Client: The target is MioC protein from Gammaproteobacteria.

Target sequence: MANYEIIVGTVLGASEYVADALKETLEANGDSASIHLEPEFTALSLQNTWLICTSTHGAGDLPDNILPFAKQLKSQQLNDVEFLVVGLGDSSYDTYCYGAEKMQQLLQKCGAKQLHQPLHIDVLHHPIPEDPAVEWLNAFLQSR

Starting minibinder: MKIKDMSPEEKKAVLRTMEVIIEEPGDGSLEVVKEYFKDNPDLIEMFREVMEKNQDPKEIRKAFEQALANN

The predicted pose of the binder on its target:
């Protein structure tokens, strides 16, 4: 049994739909999860697995709702934190899934350990993005 | 199917799909709508008209939701 902190970055809620499906998948596997739509560093357990689920906003930026969280992390030492990354993006942009890449790089720079290959979901090919996300998460859960 | 004949559940599902497509709106968004809703040209035309008048994702979503409700 593992506990997850699902940390959401979204503009219209597309990443929240994915996060909801990921939470349901974790719970069906006997794990627990909490979804953070306005994440705060002090509300997260460093002993839980962090699951980043974010889209990209504008020219490769993080969505506004996750920006304060990203700023909070810049001064942190996260060597005990383990994490996973799911990104939503549009493959027609040069900045495809840059939001997810920024969170991955930030967490690694803070010393956190990435547990699995990141997933980048192209909404041009997956207008129901929860499907590839659940498939990817099940593959991770089976591999551990 | 005509938009006015869609159930509230069908309209909600369409709106939910559009939210994903326009999370980061651009030229590719219309191409996805054309393919995904190819059997519903009224939805394609509604999306095209909304996108012509709006560029901000929150404004696009709001306008599309209102257009669905008014049909």
């Amino acid at each position: 049994m593992a506990n997850y902190e699902i940390i959401v970055g979204t503009v219209l809620g597309a990443s929240e739909y994915v996060a909801d499906a990921l939470k349901e998948t974790l719970e069906a596997n006997g794990d627990s999860a909490s979804i953070h739509l306005e994440p705060e560093f002090t509300a997260l357990s460093l002993q839980n697995t962090w699951l980043i689920c974010t889209s990209t906003h504008g020219a490769g930026d993080l969505p506004d709702n996750i920006l304060p969280f990203a700023k909070q992390l810049k001064s942190q030492q996260l060597n005990d934190v383990e994490f996973l990354v799911v990104g939503l993006g549009d493959s027609s942009y040069d900045t495809y899934c840059y939001g997810a890449e920024k969170m991955q790089q930030l967490l690694q720079k803070c010393g956190a350990k990435q547990l699995h290959q990141p997933l980048h979901i192209d909404v041009l090919h997956h207008p129901i993005p929860e499907d590839p996300a659940v498939e990817w998460l099940n593959a991770f859960l089976q591999s551990r | 199917m005509k938009i006015k004949d869609m159930s509230p559940e069908e309209k909600k599902a369409v709106l939910r799909t559009m939210e994903v497509i326009i999370e980061e709106p651009g030229d590719g968004s219309l191409e996805v709508v054309k393919e995904y809703f190819k059997d519903n040209p009224d939805l394609i035309e509604m999306f095209r008209e909304v996108m012509e008048k709006n560029q901000d994702p929150k404004e696009i979503r709001k306008a599309f939701e209102q257009a669905l409700a008014n049909n």

Consultant: Every structure and binding effect discussed here is computed, not measured.

Client: The first trial is I22V. Binder I22, in helix 1, rests against target L12.

Consultant: It is predicted to impair binding severely, and no reliable complex emerges. Valine is a carbon shorter and may not reach L12. The starting design remains the current lead.

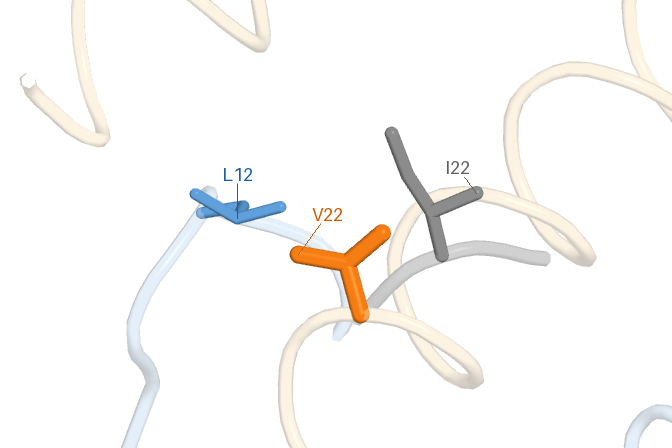
I22V beside target L12, with the old side chain gray, the new one orange and the target blue. Throughout, dashed lines are the polar contacts of just the one model drawn; the text follows the consensus of the predictions, so the two can differ.

Client: What about R16Q, P25V and S29N together? Binder R16 lies against target Y17 and forms a salt bridge with target E130. The P25 backbone hydrogen-bonds to target Y93, and S29 grazes target L124.

Consultant: The combination is expected to hurt badly, leaving the binder's placement uncertain. Glutamine lacks the charge for a salt bridge, but any of these mutations could be responsible.

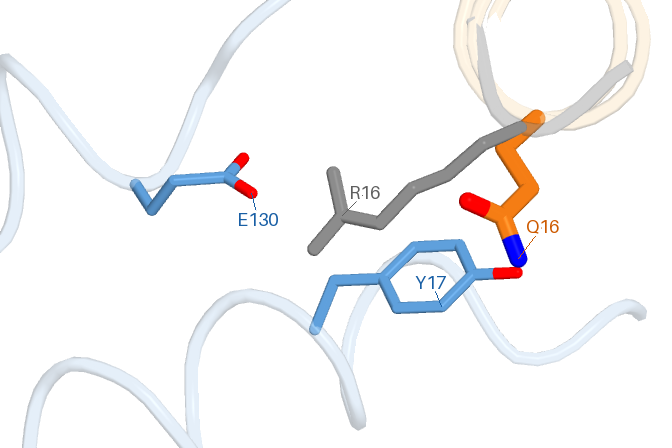
R16Q overlaid on the earlier pose, with target Y17 and E130.

Client: And R16K alone, keeping a positive charge by target Y17 and E130?

Consultant: That variant is far less likely to bind, by the model, and has no trustworthy pose. Charge alone apparently isn't enough in this design.

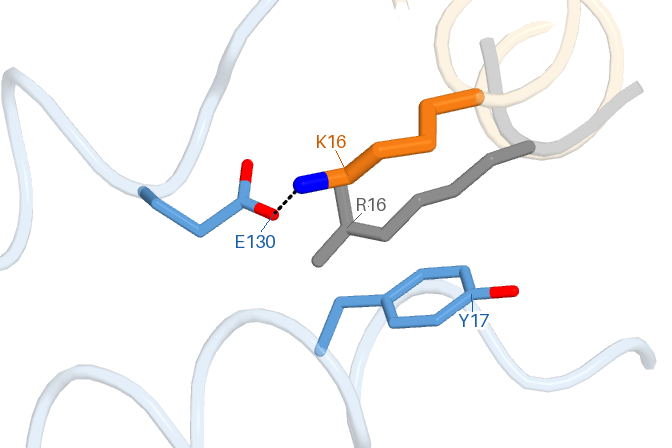
R16K with target Y17 and E130.

Client: Next are E19D, G26N and R61E. Binder E19 hydrogen-bonds to target Y17, G26 brushes target Y93, and R61 leans on target L12.

Consultant: Together they are predicted to impair binding greatly, with no dependable structure to inspect. A shorter acid, a lost flexible glycine or a reversed charge could each contribute.

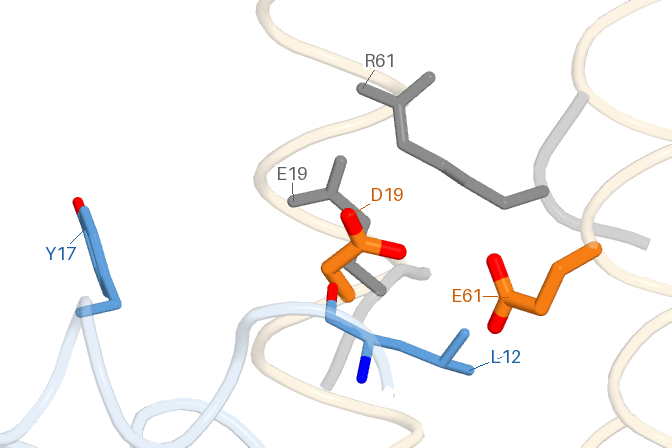
E19D and R61E with target L12 and Y17.

Client: How about E23W, P25I and G28F? Binder E23 hydrogen-bonds to target T10 and S55 and the backbone of target V11, L12 and A14. P25 bonds to target Y93, and G28 skims target L124.

Consultant: These are expected to hurt severely, and the binder finds no clear position. Tryptophan cannot reproduce a carboxylate's hydrogen bonds, a plausible cause, though its effect isn't isolated.

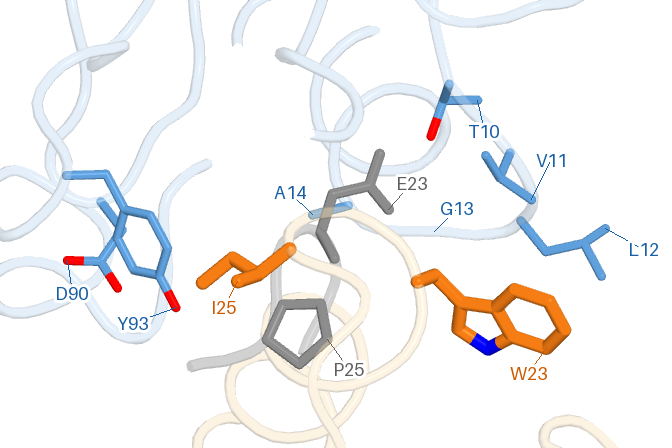
E23W and P25I with target T10 through A14, D90 and Y93.

Client: And I21Y, I22F and E23I? The isoleucines touch target P127 and L12 respectively, while E23 holds that polar network.

Consultant: By the model, this variant is much less likely to bind. Its contacts are unresolved, but the rings may crowd the interface, and isoleucine's side chain cannot hydrogen-bond.

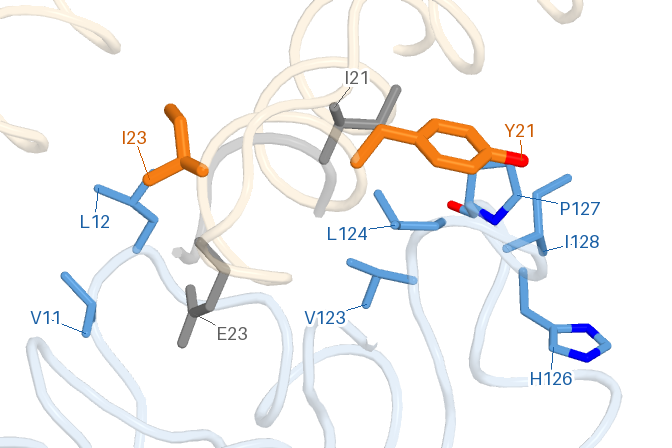
E23I and I21Y overlaid on the earlier pose, near target V11, L12 and P127.

Client: What does T17V do? Binder T17, in helix 1, only grazes target P127.

Consultant: It is predicted to improve binding and joins the current lead. The valine lightly touches target P127 and I128, and binder V32 gains contact with P127. Replacing a hydroxyl with a methyl may suit this nonpolar loop.

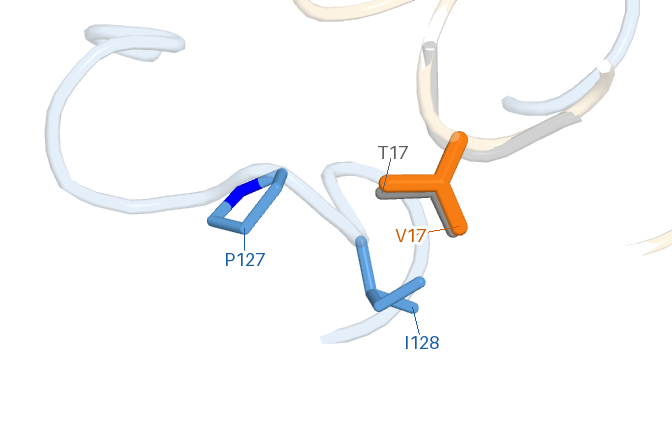
T17V with target P127 and I128.

Client: Then E24Q? Binder E24 sits in a loop against target T56 and Y93.

Consultant: Predicted binding is essentially unchanged, so it isn't kept. Glutamine retains those contacts and adds a hydrogen bond to the target's G58 backbone, without evident benefit here.

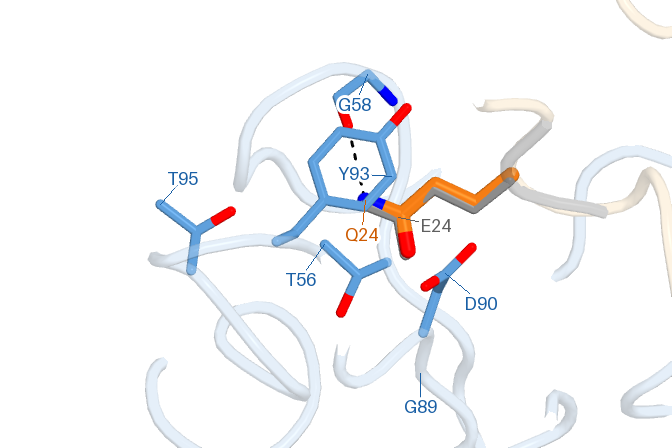
E24Q near target T56, G58 and Y93.

Client: What about R16K on this lead, where arginine still meets target Y17 and E130?

Consultant: It is expected to hurt greatly, again without a reliable pose. This background may depend on arginine's longer reach or broader charged group.

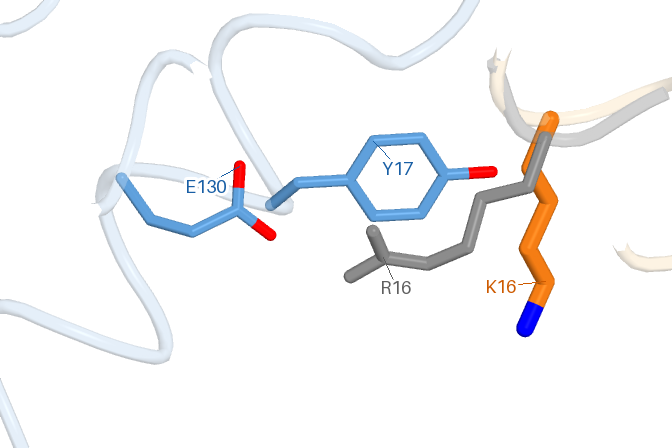
R16K overlaid on the earlier pose, with target Y17 and E130.

Client: Now I22Y, P25F and S29I, at binder positions touching target L12, Y93 and, faintly, L124.

Consultant: They are predicted to impair binding sharply, and no convincing complex forms. Added bulk or the loss of proline's rigidity might explain it, but the effects can't be separated.

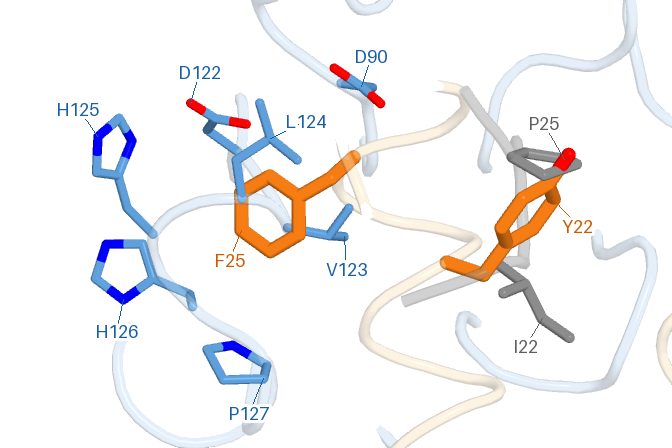
P25F and I22Y overlaid on the earlier pose, with target D90 and D122 through P127.

Client: And D27P? That binder loop residue has no consistent target contact.

Consultant: This variant is more likely to bind, by the model, and becomes the current lead, retaining T17V. Proline only brushes target S92 and Y93, so contacts explain little. It may stiffen the loop carrying binder E23 through P25.

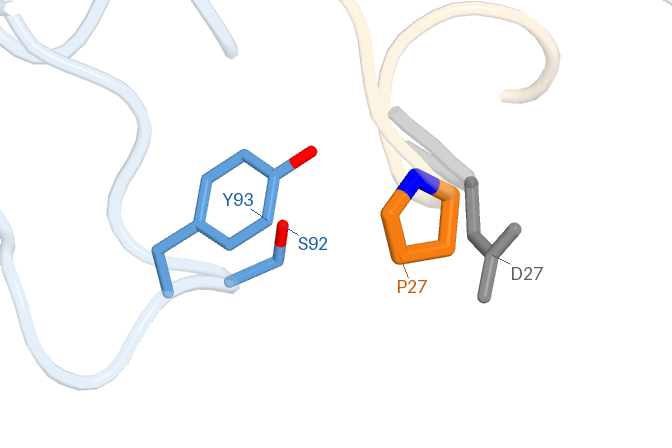
D27P with target S92 and Y93.

Client: In helix 4, binder P57 sits against target V11 and L12. What happens with P57M?

Consultant: It is expected to hurt considerably. Methionine keeps those contacts, but binder K58 loses its contact with target L12. Proline's shape probably helps position this stretch of helix.

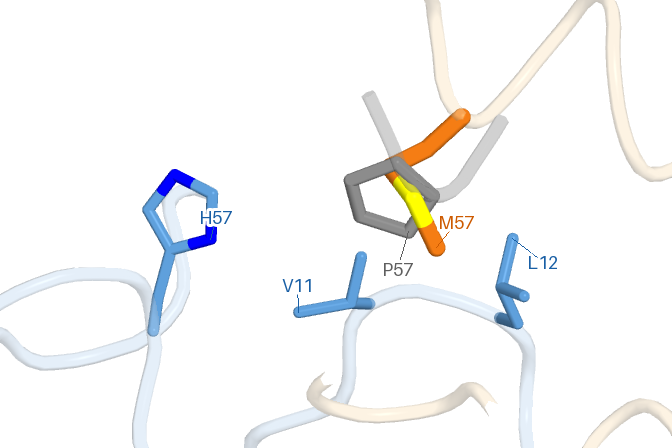
P57M with target V11, L12 and H57.

Client: R16K comes up with D27P in place. Arginine's partners are still target Y17 and E130.

Consultant: This time predicted binding is about the same, and the current lead stays. Lysine preserves both the packing and the salt bridge. Perhaps the stiffer loop makes the interface more tolerant.

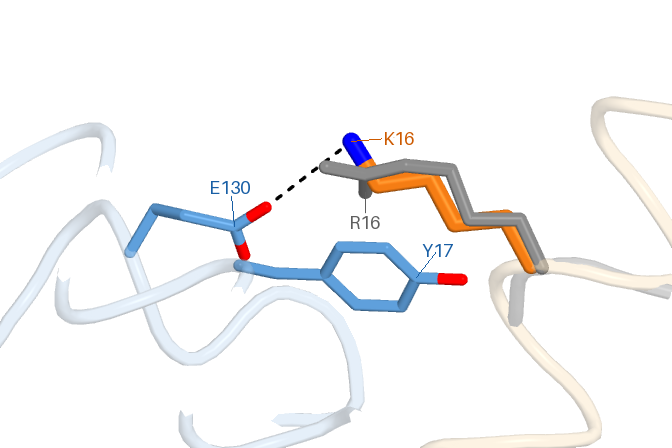
R16K with target Y17 and E130.

Client: What of E24D, shortening the side chain beside target T56 and Y93?

Consultant: It is predicted to impair binding. Aspartate keeps those partners, touches target H57 and hydrogen-bonds to the target's G58 backbone. The contacts don't explain the decline, though the shorter chain may place its charge less favorably.

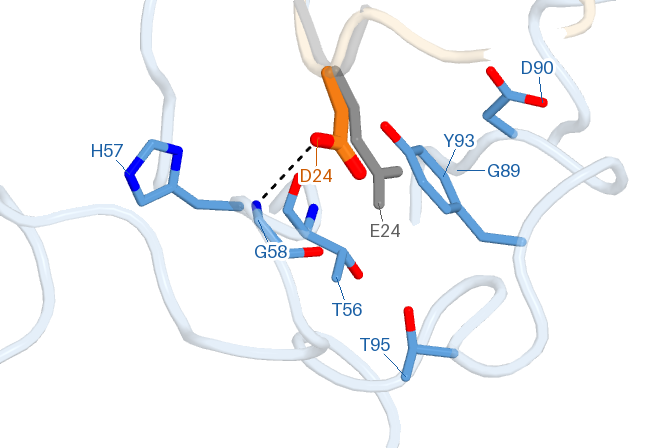
E24D near target T56, H57, G58 and Y93.

Client: And V20L? Binder V20, in helix 1, nestles among target A14, Y17, V123, P127 and P129.

Consultant: The model makes this variant far less likely to bind. Leucine loses target A14 and Y17, and binder I21 loses target P127. The pocket seems too tight for the larger residue, which may displace the helix.

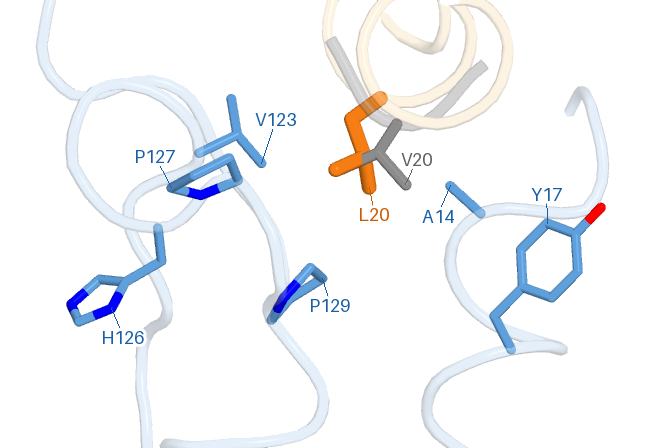
V20L among target A14, Y17, V123, P127 and P129.

Client: Next come R16K, V17T and E24Q together. Binder R16 meets target Y17 and E130, V17 skims target P127 and I128, and E24 touches target T56 and Y93.

Consultant: The set is expected to help, and all three enter the current lead. Lysine keeps arginine's contacts, the restored threonine grazes target P127, and glutamine adds the bond to the target's G58 backbone. Neither R16K nor E24Q helps alone in the earlier predictions, so the gain may depend on the combination or its background.

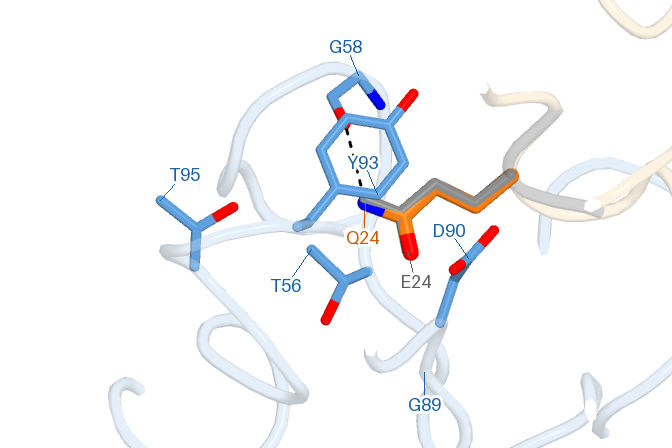
E24Q near target T56, G58 and Y93.

Client: How about T17V, I22Y and E23A? Binder T17 brushes target P127, I22 touches target L12, and E23 bonds to the target's T10 to A14 stretch and S55.

Consultant: This is predicted to impair binding heavily, with no credible pose. Alanine removes the carboxylate and tyrosine may crowd target L12, though no single cause is established.

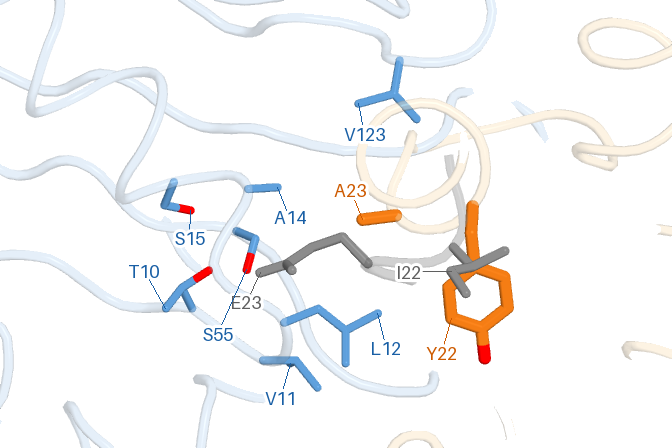
E23A and I22Y overlaid on the earlier pose, near target T10, L12, A14 and S55.

Client: And P27Y? The binder's proline now just grazes target S92.

Consultant: It is expected to hurt a great deal. Tyrosine skims target H57, and binder Q24 picks up target G89, D90 and V123. However, binder V20 loses target Y17 and P127, and E23 loses its bond to the target's A14 backbone. The interface seems to shift, consistent with proline shaping the loop.

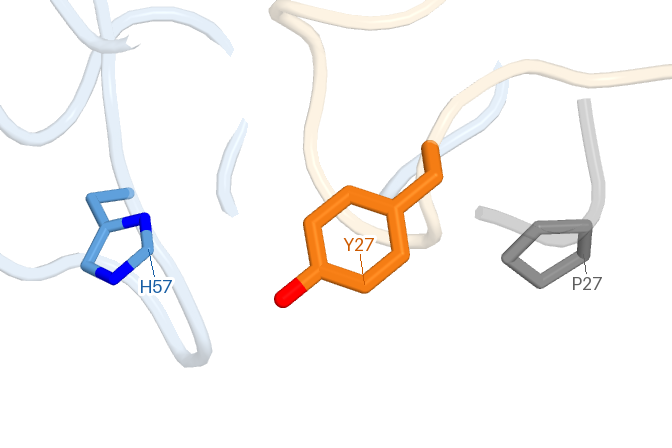
P27Y beside target H57, with the old binder overlaid on the new pose.

Client: What about K16S, Q24E and P25H? Binder K16 meets target Y17 and E130, Q24 contacts target T56, G58 and Y93, and P25 bonds to target Y93.

Consultant: By the model, that variant is far less likely to bind, and its placement is uncertain. Losing the salt bridge or loosening the loop could contribute.

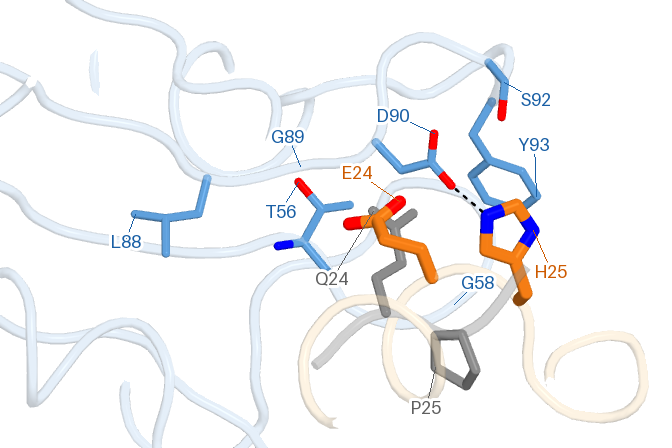
Q24E and P25H near target T56, G58 and Y93.

Client: Which design ranks best overall?

Consultant: The one carrying R16K, E24Q and D27P. It has a confidently modelled interface and is predicted to bind far better than the start.

Final sequence: MKIKDMSPEEKKAVLKTMEVIIEQPGPGSLEVVKEYFKDNPDLIEMFREVMEKNQDPKEIRKAFEQALANN

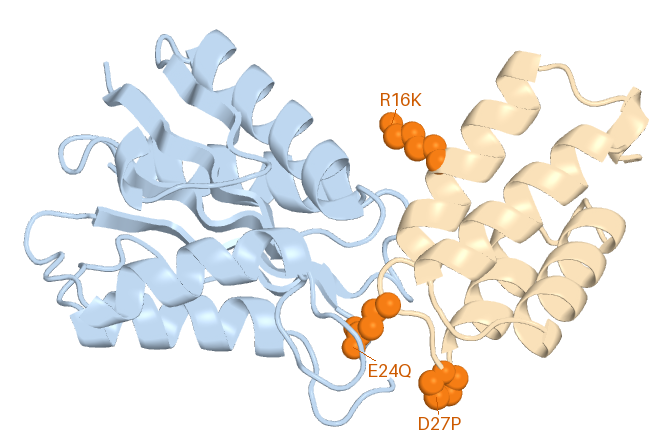
The final complex, with the target pale blue, the binder pale orange and side chains differing from the start as orange spheres.

Client: So what does this target want from a binder?

Consultant: The predictions favor a closely fitted helix 1, with a compact valine at binder position 20 between target A14, Y17 and the P127 loop, and isoleucines at 21 and 22 against target P127 and L12. Binder E19 bonds to target Y17, and a positive residue at 16 pairs with target E130. Lysine is tolerated there only in designs carrying D27P.

In the binder's loop, they favor glutamate at 23 for its hydrogen bonds, although it is never changed alone, and prolines at 25 and 27, with direct evidence only for 27. Glutamine at 24 is favored alongside K16 and T17. Binder V32 and Y36 cover target L124 and P127, while binder P57, K58 and R61 gather around target L12.

The predictions argue against leucine at 20, shortening 22 or 24, replacing the prolines at 27 or 57, and combinations that remove E23. Even conservative mutations need judging in the design that will carry them.